# Nanobody variants against a helix-turn-helix transcriptional regulator

The target is a helix-turn-helix transcriptional regulator from an uncultured *Acetatifactor* sp.

Target sequence: MLRRQIMNNPQFTWTVAKMAEQLHVSPGHLQLLYKQQFGLSCMDDVIACRIRKAKDLLLYTDHGISEIAEQYGYLYIEHFCRQFRKNTGMTPSQFRNTNSP

Starting nanobody (numbered sequentially, not by an antibody scheme): DVQLVESGGGLVQAGGSLGLSCAASGTTIRRADMGWYRQAPGKQREMVATSNGGGFTMYADSAKGRFTISRDNAKNTVYLQMNSLKPEDTAVYYCNYLLALRDGDTLDYWGQGTQVTVSS

Predicted structure:
Amino acid sequence: MLRRQIMNNPQFTWTVAKMAEQLHVSPGHLQLLYKQQFGLSCMDDVIACRIRKAKDLLLYTDHGISEIAEQYGYLYIEHFCRQFRKNTGMTPSQFRNTNSP
Amino acid sequence: DVQLVESGGGLVQAGGSLGLSCAASGTTIRRADMGWYRQAPGKQREMVATSNGGGFTMYADSAKGRFTISRDNAKNTVYLQMNSLKPEDTAVYYCNYLLALRDGDTLDYWGQGTQVTVSS
Repeated sequence: MLRRQIMNNPQFTWTVAKMAEQLHVSPGHLQLLYKQQFGLSCMDDVIACRIRKAKDLLLYTDHGISEIAEQYGYLYIEHFCRQFRKNTGMTPSQFRNTNSP
Repeated sequence: DVQLVESGGGLVQAGGSLGLSCAASGTTIRRADMGWYRQAPGKQREMVATSNGGGFTMYADSAKGRFTISRDNAKNTVYLQMNSLKPEDTAVYYCNYLLALRDGDTLDYWGQGTQVTVSS
């Protein structure tokens, strides 16, 4: 249930505290249970979902890089670009130029 | 000195409608995730609806189709329109403000709540 909400709504501000409150457990307990069940931390899962959605915008729209970053909660384009490169091996611009249909 | 003040609660018959307001002061809601949460007696607080600054909304399954969150950035106010109310909607309804900051911190503020009671 929580994971489904995250996957459908990665553009919201997700914090360990908010996720823990929704499941009625401590933040530390949430991180342990989440990693045991899904194999990655809850915040890494949020980041992965944001990157997946950003890829779609990069490939199938002409939205600017900073516009995409802001839509998924990245107030600073440098943070978006860093996370995107960490997760895909290239910058958002490189991804768009290489992979657009 | 951020304050969130809920209003609009009260007693309503099942099947009726009620509109809640949350007026914010000391900050702007424009970029914040604004949310409505509720806590029924003997139960834990749960999310009802959330609106982000980019025009997206998210609803709990129990609220979908009956409740609508909206915001008016000019009035610095967020609303929850509740239709087709049921006795199980009886709870204290809380307004929440959540904003991600540049340094990775967040601002997370709550109102004091407004009581909604739905009689059968």

All structures and binding outcomes here are computational predictions, not assay results.

## Trial 1: T50H + F56W + R102Y

This variant is predicted to bind less tightly than the incumbent, the best design so far and at present the starting nanobody. In the incumbent, T50 and F56 of CDR2 rest against target F12, F56 also meets target Q11 and Q71, and R102 of CDR3 lies on target Y76. The variant has no reliable pose, so the effect of each new ring is unknown.

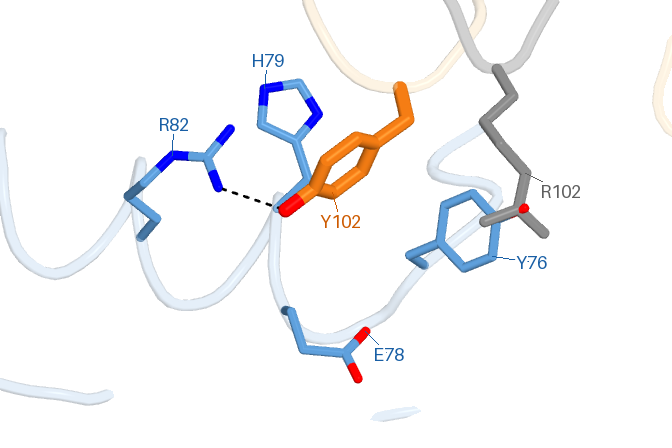
R102Y near target Y76, E78, H79 and R82, with the old side chain gray, the new one orange and target residues blue. Only one of the repeated predictions is pictured each time, with dashes for its possible hydrogen bonds; some don't hold up in repeat predictions, and the text doesn't count them.

## Trial 2: D33L

Following D33L, predicted binding is much weaker. D33 in CDR1 contacts target F12 and T13 and hydrogen-bonds to the T13 backbone. Leucine's side chain cannot make that bond, which plausibly explains the loss, although the variant cannot be placed with confidence.

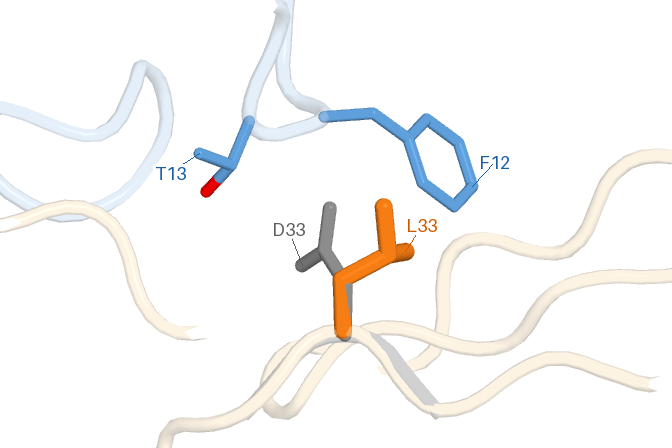
D33L beside target F12 and T13, with the variant laid onto the earlier pose.

## Trial 3: R31N + F56M + A100S

Carrying these changes, the binder forms a weaker predicted interaction than the incumbent. R31 in CDR1 and A100 in CDR3 only graze target L75, while methionine replaces a ring seated against target F12. No dependable pose emerges to show which matters.

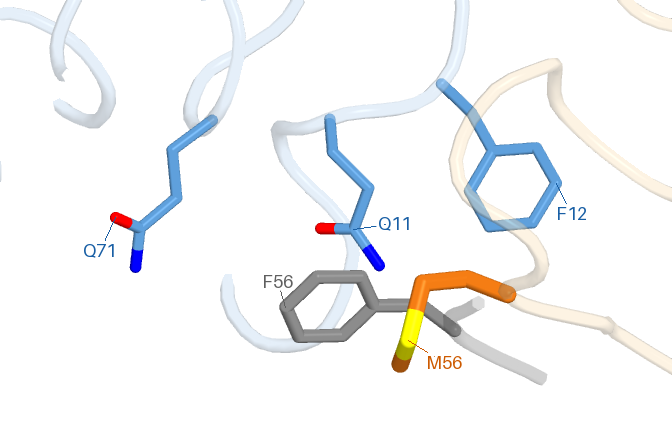
F56M beside target Q11, F12 and Q71.

## Trial 4: R31K + F56I

Relative to the incumbent, R31K + F56I is expected to bind worse. Lysine keeps the charge at 31 and isoleucine keeps 56 hydrophobic, yet the pose becomes uncertain. Preserving the chemical class at both positions is apparently not enough.

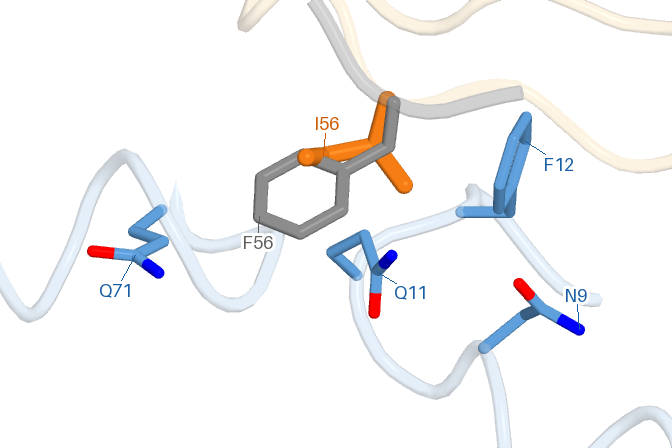
F56I near target N9, Q11, F12 and Q71.

## Trial 5: N96V + R102F

This variant is predicted to bind far less tightly. In CDR3, valine removes the amide through which N96 hydrogen-bonds to target K18, and phenylalanine replaces the arginine lying on target Y76. Either could be costly, and no trustworthy pose distinguishes them.

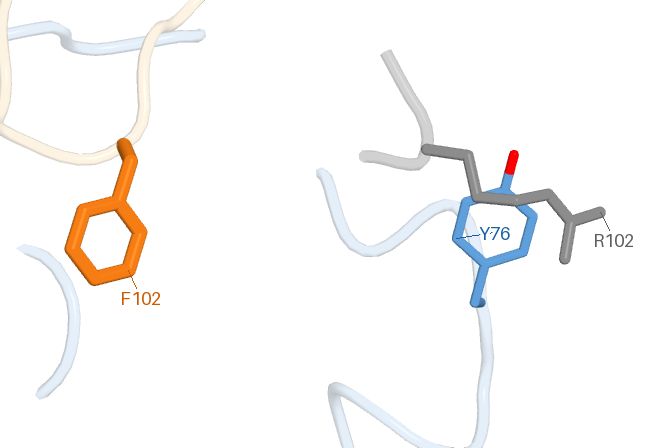
R102F beside target Y76, with the variant laid onto the earlier pose.

## Trial 6: G54R + F56N + T57V

Following these CDR2 changes, predicted binding is stronger, and the variant becomes the incumbent. G54 had no steady contact, whereas R54 lies against target E70 and hydrogen-bonds to its backbone. N56 keeps target Q11 and F12 but gives up Q71, and V57 only brushes F12. Binder D108 loses its salt bridge to target K18. A long, positive side chain reaching an acidic residue is a plausible source of the gain, but no change is isolated.

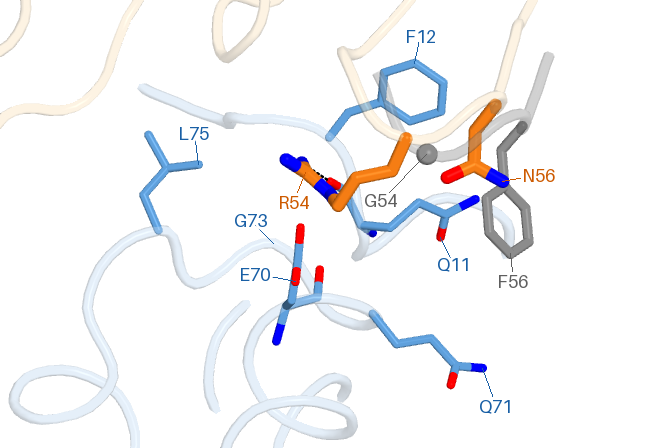
F56N and G54R near target Q11, F12, E70 and Q71.

## Trial 7: Y59F + L99G + G104V

Carrying these changes, the binder forms a much weaker predicted interaction, with no convincing pose. Y59 in CDR2 and G104 in CDR3 have no steady target contact, and L99 only skims target L75, so contacts explain little. Moving a glycine within CDR3 may disturb the loop's shape.

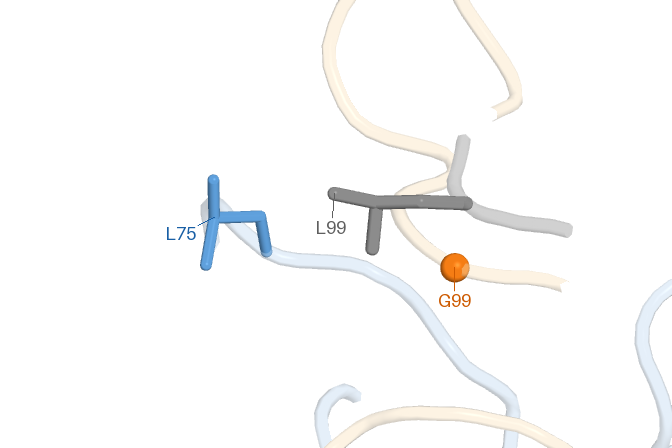
L99G beside target L75.

## Trial 8: Y59Q + L101V

Relative to the incumbent, Y59Q + L101V is expected to bind worse. Position 59 stays clear of the target, while 101 in CDR3 moves from grazing target Y76 and H79 to resting on L75. Binder R54 gains contact with target Q71, but hydrogen bonds vanish between binder R31, N52 and R102 and target L75, Q11 and Y76, respectively. Those losses probably outweigh the added packing.

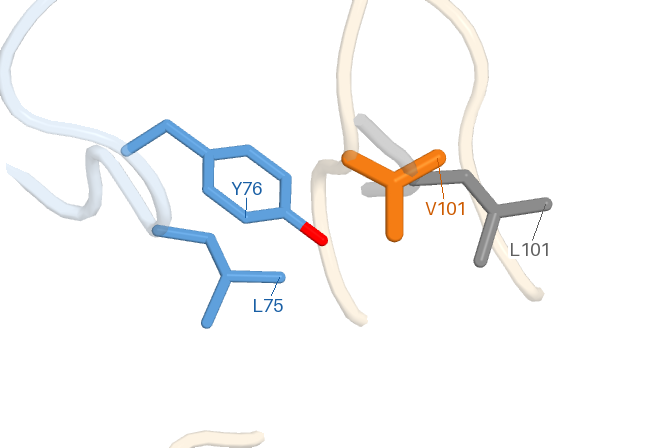
L101V beside target L75 and Y76.

## Trial 9: D33E + N56F + V57T

This variant is predicted to bind less tightly than the incumbent. Restoring F56 and T57 recovers contact with target Q71. E33 keeps the backbone bond to target T13 and adds another bond to that residue, but lacks the salt bridge that D33 makes with target K18 in the incumbent. Binder R31 also loses hold of target L75. Keeping R54 is thus no guarantee of a gain.

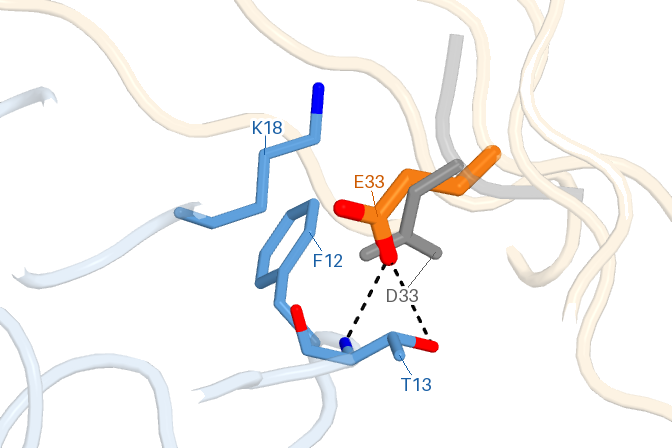
D33E beside target F12, T13 and K18.

## Trial 10: N56S + A100G + R102Y

Following these changes, predicted binding is weaker and the pose is unresolved. Serine offers target Q11 and F12 less surface than asparagine, and A100 bonds to target Y76 through its backbone. The incumbent's R102 makes backbone bonds to target Y76 and H79 and a salt bridge with E78. Tyrosine cannot supply that charge, making it a reasonable suspect.

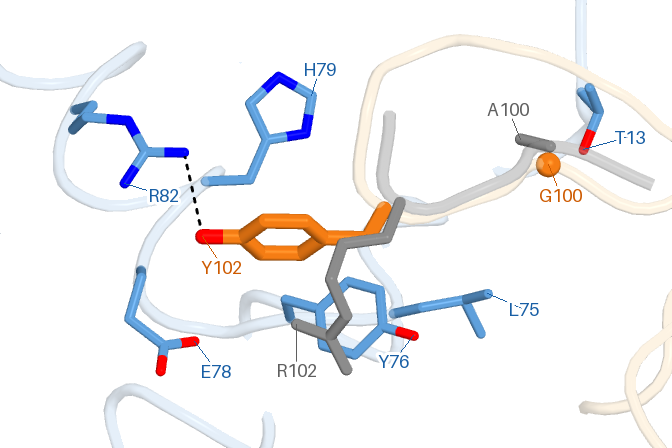
R102Y and A100G near target L75, Y76, E78 and H79.

## Trial 11: D33Q + T50W

Carrying D33Q + T50W, the binder forms a stronger predicted interaction and becomes the incumbent. T50 met only target F12, whereas the broad ring of W50 spans F12, W14 and K18. Q33 preserves the backbone bond to target T13. It gives up the salt bridge with target K18, which binder D108 regains. Fuller coverage of an aromatic patch may drive the gain, though the two changes are not tested separately.

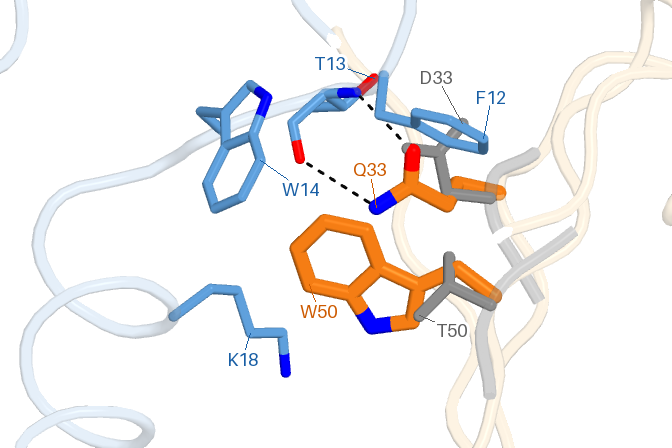
D33Q and T50W beside target F12, T13, W14 and K18.

## Trial 12: L98F + L101S

Relative to the incumbent, this CDR3 pair is expected to bind far worse. L98 fits against target T13, T15 and K18, while L101 is peripheral. Phenylalanine may crowd the leucine's site, but without a credible pose serine cannot be excluded as the cause.

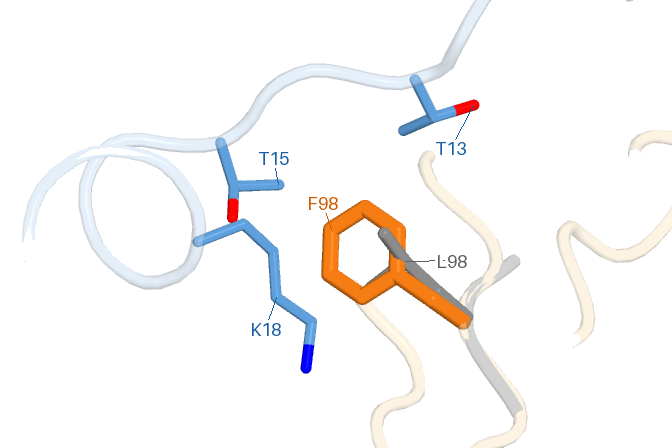
L98F near target T13, T15 and K18, with the variant laid onto the earlier pose.

## Trial 13: Q33H + L101Y

This variant is predicted to bind far less tightly. H33 retains the bond to target T13 but loses F12, and binder L98 loses target T15. Y101 settles on target L75, while binder R54 and D103 gain contacts with target Q71 and R82. These additions seem unable to offset looser packing around target F12 and T15.

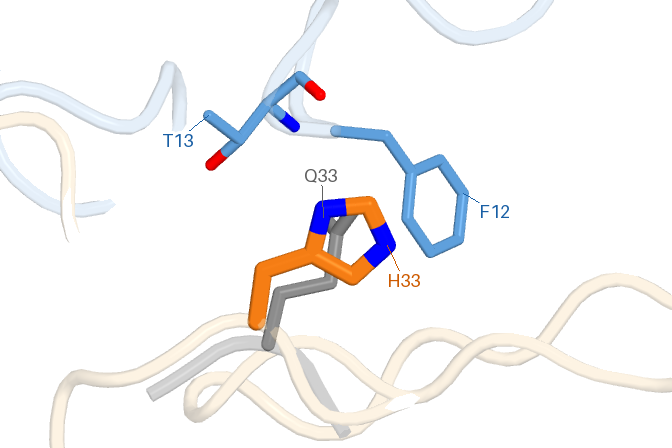
Q33H beside target F12 and T13.

## Trial 14: D105G

Following D105G, predicted binding is stronger, and the change is carried forward. Neither residue at this CDR3 position steadily touches the target, so contacts do not explain the gain. Glycine may let the loop turn more easily, or removing a negative charge may help.

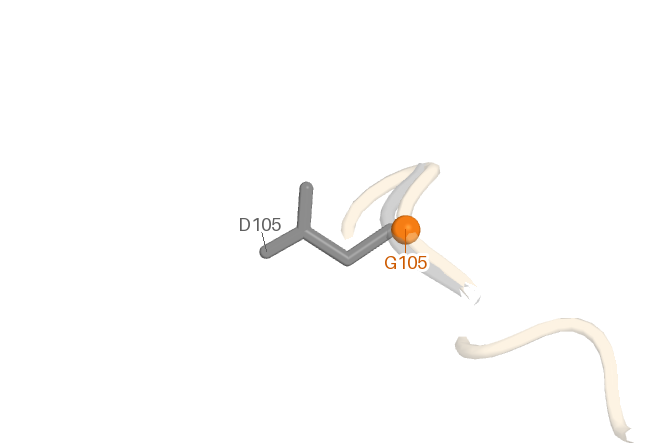
D105G, with no target residue close enough to be drawn.

## Trial 15: R31A + L98V + D108L

Carrying these changes, the binder forms a much weaker predicted interaction and has no settled pose. Alanine trims a marginal contact, valine shortens the side chain against target T13, T15 and K18, and leucine cannot replace the salt bridge from D108 in CDR3 to K18. Disturbing two partners of that lysine at once is a likely cause.

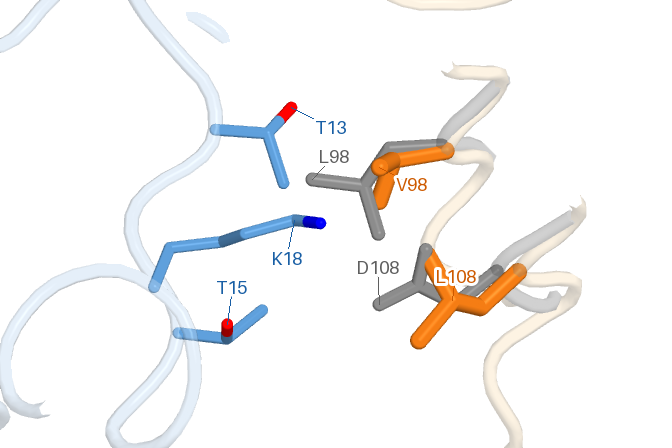
L98V and D108L near target T13, T15 and K18, with the variant laid onto the earlier pose.

## Trial 16: W50R + L99G + R102Y

Relative to the incumbent, this variant is expected to bind far worse, and it adopts a different pose. R50 makes no steady contact, G99 grazes target Y60, and Y102 lies among target R52, K55, D56, L59 and F95. Losing both the tryptophan on target F12 and W14 and the arginine paired with target E78 may leave the original site poorly anchored.

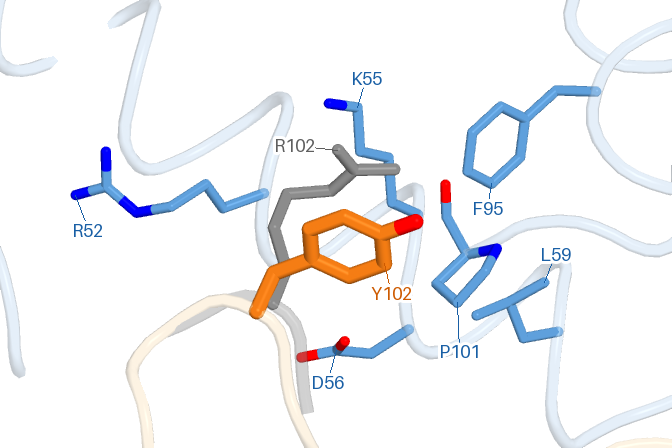
R102Y near target R52, K55, D56, L59 and F95, with the old binder laid onto the new pose.

## Trial 17: N96Y

The N96Y variant is predicted to bind far less tightly. Tyrosine lies against target K18 instead of hydrogen-bonding to it, and binder L98 and D108 both lose that lysine. A new contact between binder M58 and target Q5 does not compensate. The ring appears to disrupt a network that the small amide supports.

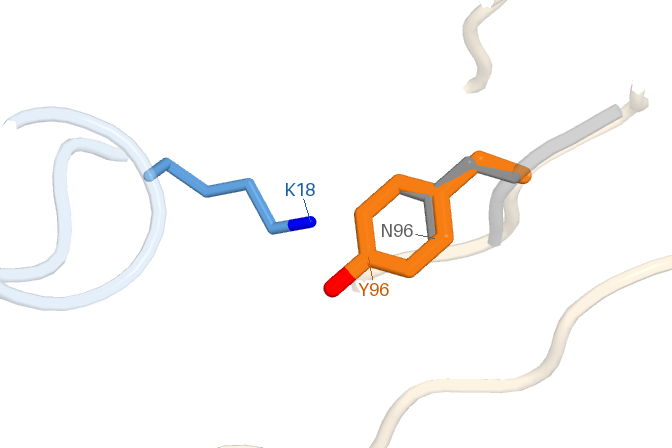
N96Y beside target K18.

## Trial 18: A100G

Following A100G, predicted binding is about as strong as before, and the incumbent stays. The bond to target Y76 survives because it uses the binder's backbone, and binder M58 gains contact with target Q5. The methyl group seems dispensable, which points to the other changes in trial 10.

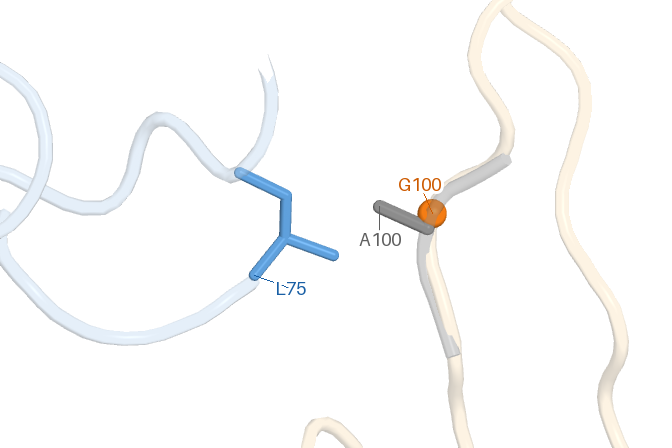
A100G beside target L75.

## The best design and what the target favors

The best design carries D33Q + T50W + G54R + F56N + T57V + D105G. It is predicted to bind far better than the start, through a confidently modelled interface.

Final sequence: DVQLVESGGGLVQAGGSLGLSCAASGTTIRRAQMGWYRQAPGKQREMVAWSNGRGNVMYADSAKGRFTISRDNAKNTVYLQMNSLKPEDTAVYYCNYLLALRDGGTLDYWGQGTQVTVSS

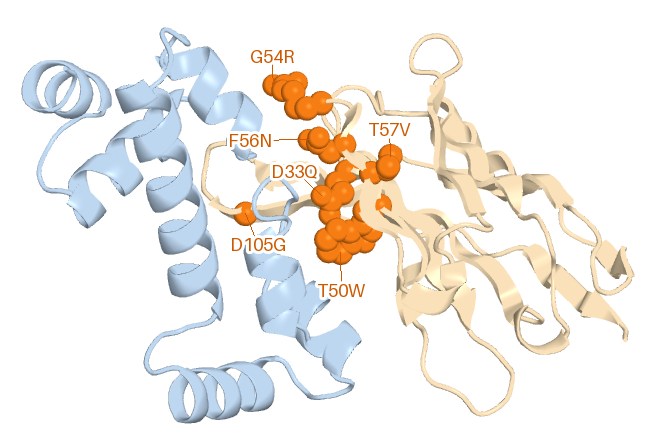
The final complex, with the target pale blue, the binder pale orange and side chains that differ from the start as orange spheres.

The predictions favor covering the target loop from Q11 to T15. Binder W50 and M58 supply hydrophobic surface for target F12 and W14, while binder N52 and N56 sit against target Q11 and F12. Binder position 33 suits a polar side chain, such as glutamine, that both bonds to the T13 backbone and touches F12.

Target K18 favors a small amide at binder 96, leucine at 98 and an acid at 108. Target E70 and E78 pair with binder R54 and R102, and the CDR3 backbone bonds to target Y76 and H79. Glycine is preferred to aspartate at binder 105. Framework residues Y37, R45 and Q44 engage target E21 and H24 but are never varied.

The clearest changes to avoid are leucine at binder 33 and tyrosine at 96. Aromatics at 102, replacements for L98 and glycine at 99 also fare poorly in the predictions, though only in combinations. New peripheral contacts appear not to repay the loss of established ones.